# An antibody Fv against a bacterial protein annotated as viral A-type inclusion protein

The binder covered a mostly helical surface of the target, a bacterial protein annotated as viral A-type inclusion protein (possibly one domain of it). Several methionines lay on this surface among aromatic, polar and charged residues. All structures and outcomes here were computed predictions, untested by experiment.

Target sequence: MRKLFFVCVLSLSVLACKEKETKAETQEGPTQMEQVMETHDELMPQMSTIAQYINKLEMTMDSTKVDTARLNAISDLKQANASMMQWMKDFGNAFESDEILNGAALSEEKKKLLNTFEANVNALKEEMNTAVENAEKTLDN

Starting design: VH: QVQLQESGPGLVKPSQTLSLTCSFSGFSLSNYGNLLGWIRQPSGKGLEWLAHISRYGSTDYNPSLKSRLTISKDTSKNQVSLKITSVTAADTAVYFCARENYFQGDINSWGQGTLVTVSS VL: DIQMTQSTSSLSASVGDRVTITCRASQSVIGFLNWYQQKPGKAVKLLIYWADTLHSGVPSRFSGSGSGTDYTLTISSLQQEDFATYFCQQSVSLPLTFGQGTKLEIK

A model of the two together, with the target as the first chain:
């Protein structure tokens, strides 16, 4: 058990205590894994939205004419879905259930790997938000 | 190993409240990604999802029964409970407790089920 | 609500047969499609999640495929223990909904 000992040595009137810093990796706030999973959880409701928008765009398509904006919106939604599914499959293969769900400690190698998944899920968030926004614009015309 | 066990009254009279309890082990509801829920199956019929509850106490209900359902948890006892008010013969079913995984979007562990019959 | 339809309610087959069970959603479920096995007196078992990913401990003769609204469960060489009822289920939106089931019986 590590304790932070604050030794305040005042030769004069200064009352500030300054930690002689023995740096422990003290967890303050959510872990990196918890942050990645929080982003994942934010994106999960958007998967339902993506499904709804693909359905609406396909069902309301005028089959007598090529609607490039509508076709592009559908393509972007399907690509975002594929990216999210691929991210989840890769993530689940890279980490153990205990590490994802139960806070089990990560090796140094897996901490580095998690940096990549964090960057990728943040990029995925942008891809999904863009696809959804474009679909909404296309549906609203 | 994950285990879920339903406990219920077996027989309930119409208009009464049906109370079910699920005792579970081998996991904690406090761990990320676990939800506990209830599914029912009338004799010879399909499965109907009823409700689930998260570690934070957040709940979702099937809209078709929402006004009659209450799901609750007792984390200290590893239990989740379901109440269905104003029961009728249509509520006669086998009731399952189940664990959902939010990340995978599946129902990965099921109890054996408990039969509840609503009859006068 | 997303309606899940299994057009075949009962299917007869022999040990060793290749069996395919189909499931159709009323709207796209984008691969959030699961398959379950139910036997009388036993807990329901998850077989496949994410349309095609085999759950831990499930024999490799089970496989899933499909996209959008149309999904299939395939048993490549039917075994005696595979006679059961099979359900599909979507998890893209609430309420979670199931197909009505396909009962696989011994011919």
């Amino acid at each position: 058990m590590r304790k932070l000992f604050f030794v305040c040595v005042l030769s004069l009137s200064v009352l500030a205590c300054k930690e002689k810093e023995t740096k422990a990796e003290t967890q303050e706030g959510p872990t990196q894994m918890e942050q990645v999973m929080e982003t994942h959880d934010e994106l999960m409701p958007q998967m339902s939205t993506i499904a709804q928008y693909i359905n609406k765009l396909e069902m309301t398509m005028d089959s007598t004419k090529v609607d490039t904006a509508r076709l592009n919106a559908i393509s972007d939604l399907k690509q975002a879905n594929a990216s999210m599914m691929q991210w989840m499959k890769d993530f689940g293969n890279a980490f153990e259930s205990d590490e994802i769900l139960n806070g089990a400690a990560l090796s140094e190698e897996k901490k580095k790997l998690l940096n990549t998944f964090e960057a990728n899920v943040n990029a995925l968030k942008e891809e999904m938000n863009t696809a959804v926004e474009n679909a909404e614009k296309t549906l609203d015309n | 190993q994950v285990q879920l066990q339903e406990s219920g009254p077996g027989l309930v009279k119409p208009s009464q409240t049906l109370s079910l309890t699920c005792s579970f082990s081998g996991f904690s509801l406090s761990n990320y990604g676990n939800l506990l829920g209830w599914i029912r199956q009338p004799s010879g019929k399909g499965l109907e999802w009823l409700a689930h509850i998260s570690r934070y106490g957040s709940t979702d209900y099937n809209p078709s029964l929402k006004s009659r359902l209450t799901i609750s948890k007792d984390t200290s006892k590893n239990q989740v409970s379901l109440k269905i008010t104003s029961v009728t013969a249509a509520d006669t079913a086998v009731y399952f407790c189940a664990r959902e995984n939010y990340f995978q979007g599946d129902i990965n562990s099921w109890g054996q089920g408990t039969l509840v019959t609503v009859s006068s | 609500d997303i309606q899940m339809t299994q057009s075949t309610s009962s299917l007869s087959a022999s040990v060793g047969d290749r069996v395919t069970i189909t499931c159709r959603a009323s709207q796209s479920v984008i691969g959030f499609l699961n398959w379950y096995q139910q036997k009388p007196g036993k807990a329901v078992k998850l077989l496949i999640y994410w349309a095609d990913t085999l759950h831990s401990g499930v024999p490799s003769r089970f496989s899933g495929s499909g996209s959008g609204t149309d999904y299939t469960l395939t048993i490549s060489s039917l075994q005696q223990e595979d006679f059961a009822t099979y359900f599909c289920q979507q998890s893209v939106s609430l309420p979670l909904t199931f197909g009505q089931g396909t009962k696989l019986e011994i011919k």

Binder residues carry H: for the heavy chain or L: for the light chain, and target residues have no prefix. Numbering runs sequentially along each chain rather than following an antibody scheme. Each candidate was made from the running best and compared with it.

## CDR-L1 and the heavy-chain loops around D41

Candidate 1 changed I to L at position L:30, in CDR-L1, and came out far ahead in the prediction, becoming the running best. Leucine kept the contacts with M47, A51 and N81 and also reached I50. Nearby, L:V92 gave up S48, including a backbone hydrogen bond, and settled against M47. Leucine is the same size as isoleucine but branches farther from the backbone, so the gain probably reflected a better fit to this largely nonpolar patch.

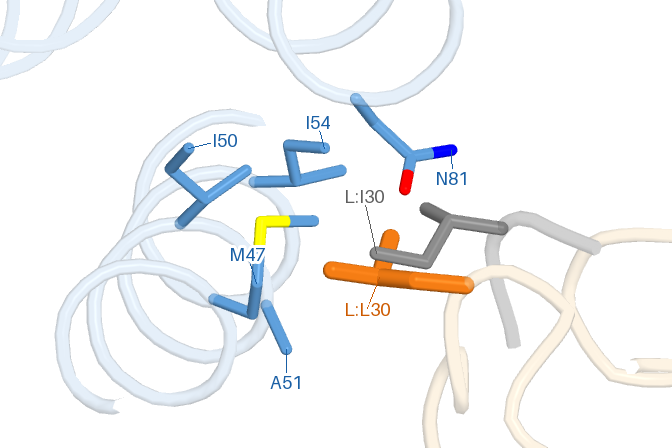
I to L at position L:30, with the old side chain in gray, the new one in orange, and target residues M47, I50, A51, I54 and N81 in blue. Here and below, any dashes link polar atoms that lie close in one sampled model; only those that persist from model to model count as bonds in the text.

Candidate 2 combined Y to F at position H:102 with D to S at position H:106, both in CDR-H3. Predicted binding improved, and both were carried forward. Phenylalanine lay against D41 and M44 as tyrosine had, while H:106 had no steady target contact before or after. Shedding a hydroxyl or a negative charge may have helped near an acidic surface, but the contacts did not explain the gain.

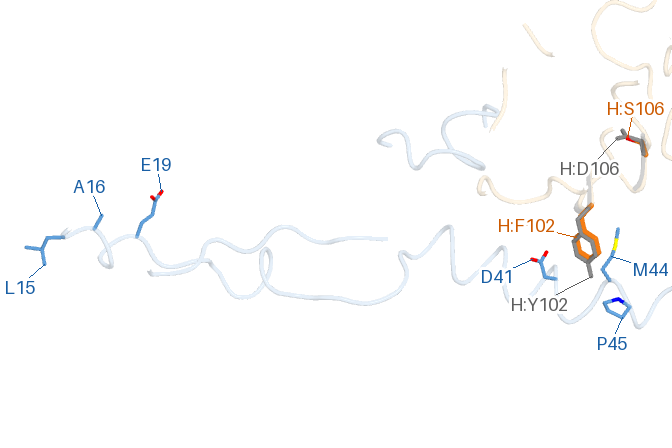
Y to F at position H:102 and D to S at position H:106, with target residues including D41, M44 and P45.

Candidate 3 paired Y to M at position H:32, in CDR-H1, with T to E at position L:53, in CDR-L2. It fell far behind in the prediction. Tyrosine had rested on M37, D41 and L101 and hydrogen-bonded to D41, whereas methionine met only E34 and M37. The pose shifted, and H:N31 gained contacts with L101 and N102. L:53 only grazed K89 in either form. Losing the bond to D41 was a plausible cause, though neither substitution was tested alone.

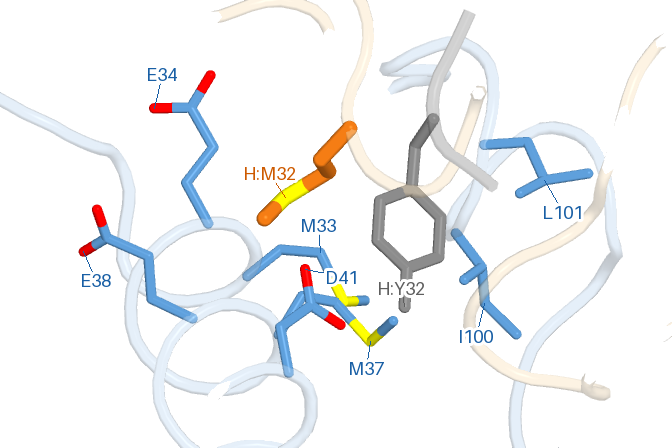
Y to M at position H:32, with target residues including E34, M37, D41 and L101.

Candidate 4, F to V at position H:102, reduced predicted binding. Where the ring had covered D41 and M44, valine only brushed H40 and D41. H:F103 gained a contact with G92, but this apparently did not make up for the shorter reach of valine.

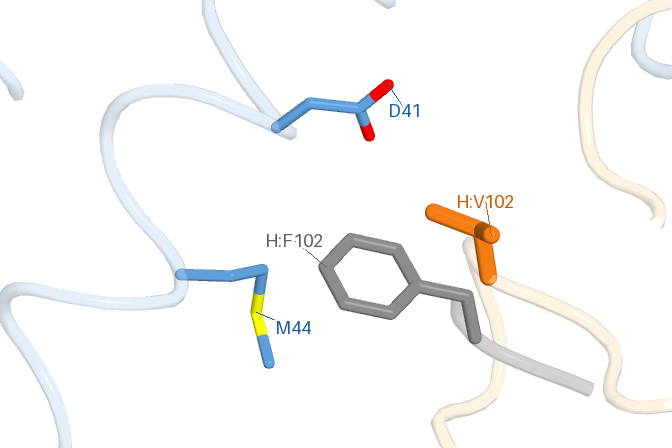
F to V at position H:102, with target residues D41 and M44.

## The flanks near L101 and I50

Candidate 5 changed Q to Y at position H:104, in CDR-H3, and left predicted binding essentially unchanged, so it was not kept. Glutamine had had no steady partner. Tyrosine leaned on L101, and H:Y32 gained a backbone-to-backbone hydrogen bond with the same residue. Added contacts did not by themselves make a better design.

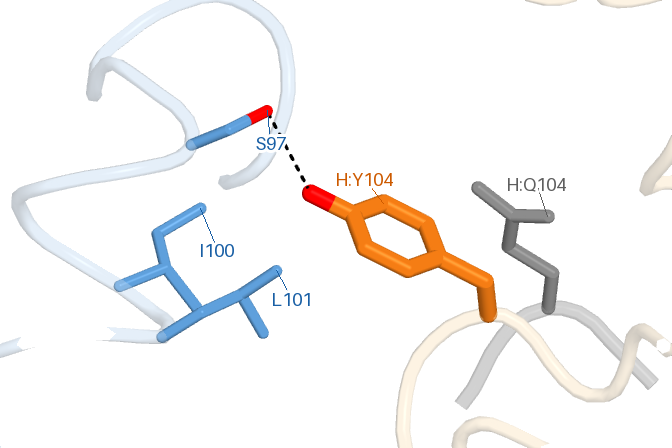
Q to Y at position H:104, with target residues S97, I100 and L101.

With L to W at position L:30, candidate 6 came out far behind in the prediction. Leucine had contacted M47, I50, A51 and N81, with a backbone hydrogen bond to N81. Tryptophan lay against I54, K78 and N81 instead, and L:Q27 lost its contact with N55. The indole was probably too large for the space that leucine filled.

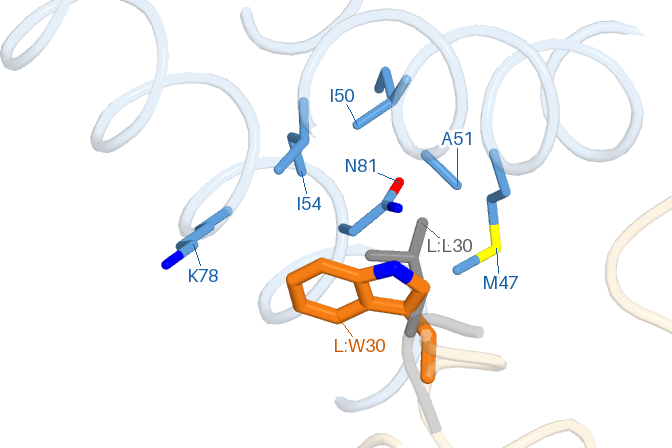
L to W at position L:30, with target residues M47, I50, A51, I54, K78 and N81.

## CDR-H1 and the surrounding loops

Candidate 7 carried Y to R at position H:32 and L to V at position H:36. It finished about level in the prediction, and the running best stood. Arginine kept M37 and replaced the hydrogen bond to D41 with a salt bridge, but lost L101. H:36 had no steady target contact in either form. The charge pairing may have roughly offset the lost packing.

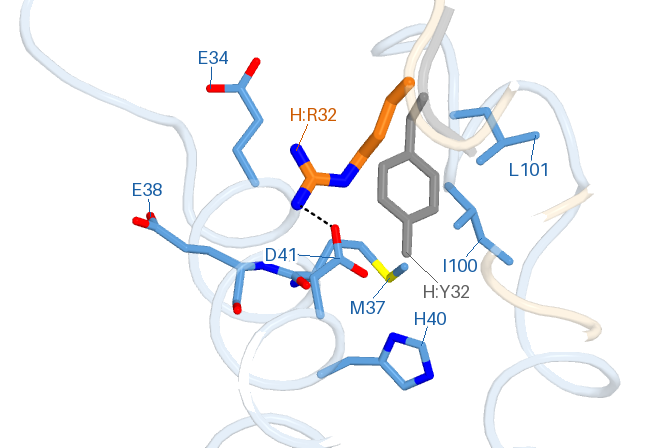
Y to R at position H:32, with target residues including M37, D41 and L101.

Candidate 8 brought together Y to K at position H:32, G to Y at position L:31 and V to P at position L:92. Predicted binding was greatly reduced. Beforehand, H:Y32 had engaged M37, D41 and L101, L:G31 had skimmed M85, and L:V92 in CDR-L3 had touched M47 and A51. The new design could not be placed reliably on the target, leaving no contacts to interpret. Replacing glycine or introducing proline can distort a loop, but no single substitution could be blamed.

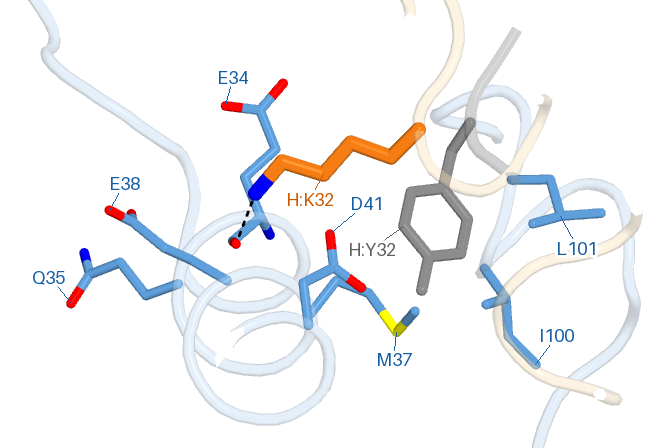
Y to K at position H:32, with target residues including M37, E38, D41 and L101.

Candidate 9 brought together Y to R at position H:32, S to D at position H:54 and Q to Y at position H:104. It came out ahead in the prediction, and all three substitutions entered the running best. This time arginine formed the salt bridge with D41 while keeping both M37 and L101. H:Y104 met S97, where glutamine had had no steady contact, and H:54 in CDR-H2 still had none. Elsewhere, H:F103 added G92 and L:W50 gained a backbone hydrogen bond to K89.

The arginine and the tyrosine had each appeared in a candidate that made no headway. The gain may therefore have come from their combination, from an indirect effect of H:D54, or from both.

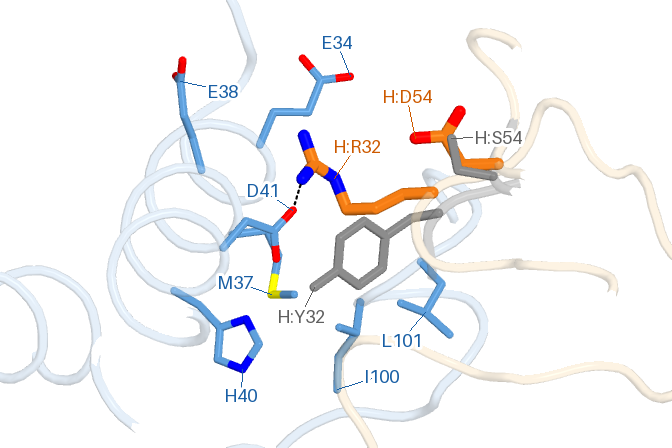
Y to R at position H:32 and S to D at position H:54, with target residues including M37, D41 and L101.

## CDR-H3 and the methionine-rich center

Candidate 10 joined F to I at position H:103 with V to G at position L:92, and predicted binding dropped sharply. Phenylalanine had spanned M37, H40, M88, F91, G92 and I100, whereas isoleucine reached only M37, H40 and L101. Glycine gave up the valine's contacts with M47 and A51 and scarcely met S48. L:L30 also traded M47 for I54, H:R32 lost L101, and H:Y104 lost S97. Both substitutions removed nonpolar bulk, so either could have driven the loss.

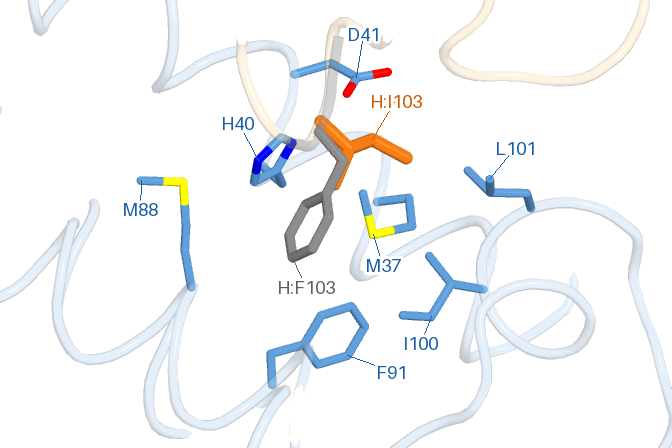
F to I at position H:103, with target residues including M37, H40, M88 and F91.

Candidate 11 changed R to Y at position H:32, F to K at position H:102 and F to M at position H:103. The prediction put it far behind. Tyrosine resumed its hydrogen bond to D41, and lysine formed a salt bridge there but left M44. Methionine retained M37, H40, M88 and F91 while losing G92 and I100. The H:Y104 contact with S97 and the L:W50 hydrogen bond to K89 also disappeared. Extra polar bonding to D41 seemed a poor exchange for the two rings, although the effects were not separated.

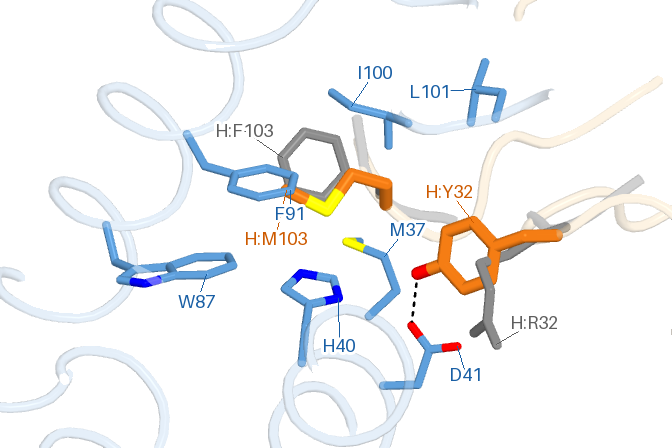
F to M at position H:103 and R to Y at position H:32, with target residues including M37, H40, D41, F91 and I100.

Candidate 12, with R to K at position H:32 and F to Y at position H:102, came out behind in the prediction. Lysine preserved the D41 salt bridge and the L101 contact and added a backbone hydrogen bond to N102, but lost M37. Tyrosine hydrogen-bonded to D41 and no longer lay on M44. H:F103 picked up L101, while H:Y104 left S97. The two lost methionine contacts may have outweighed the new hydrogen bonds.

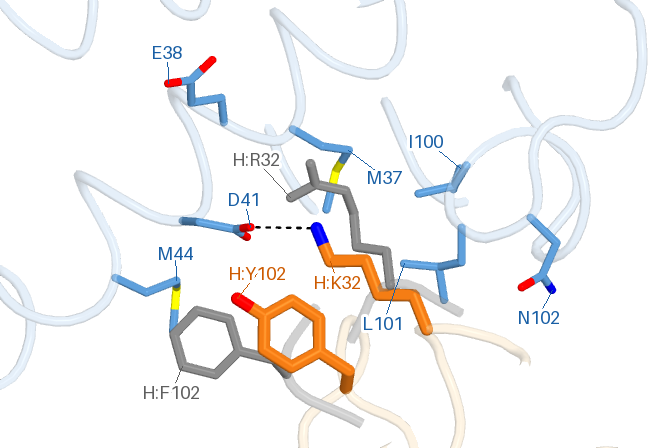
R to K at position H:32 and F to Y at position H:102, with target residues including M37, D41, M44 and N102.

In candidate 13, F to A at position H:102 and W to Y at position L:50 greatly reduced predicted binding. H:F102 had covered D41 and M44, and L:W50 in CDR-L2 had covered M85, M88 and K89. No trustworthy pose emerged for the new design. Shrinking two aromatic side chains at once plausibly removed too much packing, but their shares were unknown.

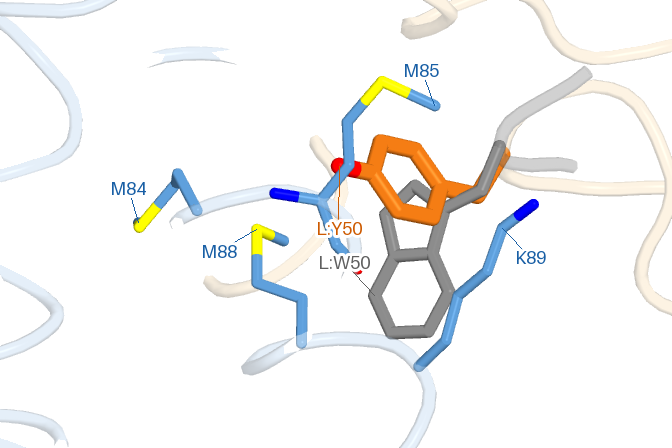
W to Y at position L:50, with target residues M84, M85, M88 and K89.

Candidate 14 changed F to E at position H:103 and trailed the running best in the prediction. Glutamate stayed against M37 and H40, lost M88, F91, G92 and I100, and brought its negative charge close to D41. Hydrogen bonds from H:N31 to N102 and from L:W50 to K89 went too, as did the H:Y104 contact with S97. Lost nonpolar packing and charge repulsion probably both contributed.

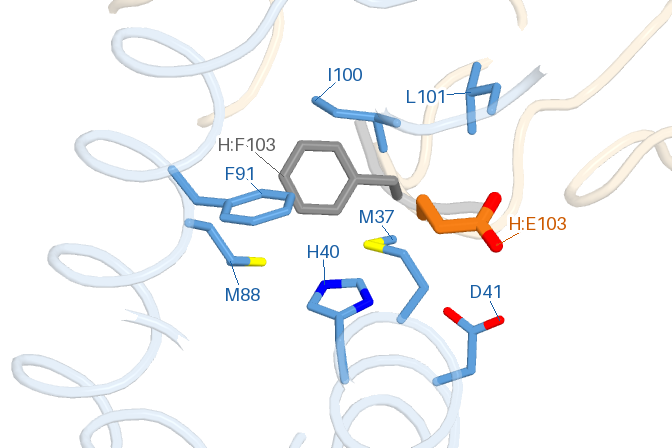
F to E at position H:103, with target residues including M37, H40, D41, M88 and F91.

## The whole interface

The overall best was candidate 9, which stood far ahead of the starting design in the prediction. It carried I to L at position L:30, Y to R at H:32, S to D at H:54, Y to F at H:102, Q to Y at H:104 and D to S at H:106.

Final design: VH: QVQLQESGPGLVKPSQTLSLTCSFSGFSLSNRGNLLGWIRQPSGKGLEWLAHIDRYGSTDYNPSLKSRLTISKDTSKNQVSLKITSVTAADTAVYFCARENFFYGSINSWGQGTLVTVSS VL: DIQMTQSTSSLSASVGDRVTITCRASQSVLGFLNWYQQKPGKAVKLLIYWADTLHSGVPSRFSGSGSGTDYTLTISSLQQEDFATYFCQQSVSLPLTFGQGTKLEIK

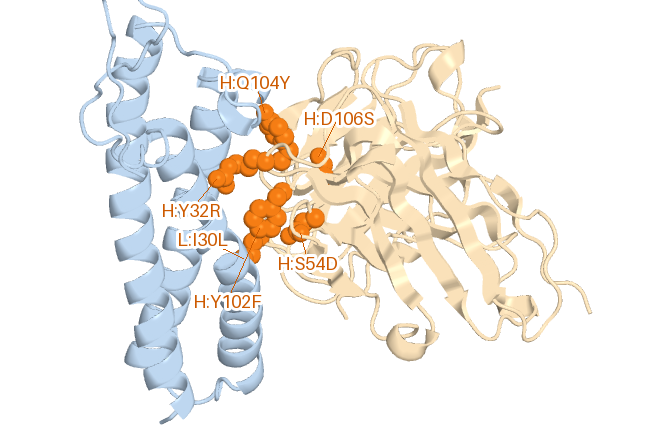
The whole final complex, with the target in pale blue, the binder in pale orange and the side chains that differ from the start as orange spheres.

The predictions favored well-fitted nonpolar side chains over the target's methionines. Leucine at L:30 suited M47, I50 and A51, and was the only improvement traced to a single substitution. Phenylalanine was favored at H:102 against D41 and M44, and at H:103 across M37, H40, M88 and F91. L:F32, L:W50 and L:V92 completed this cover, although none was varied alone.

Around that center, the favored designs offered D41 a partner at H:32, either tyrosine or arginine, that also lay against M37 and L101. The best design also paired L:D52 with K89, H:N31 with N102 and L:Q27 with N55, at binder positions that were never varied.

The predictions disfavored a bulky ring at L:30, a short side chain at H:102 and a negative charge at H:103. The combined substitutions further suggested avoiding any trade of methionine packing for extra polar bonds.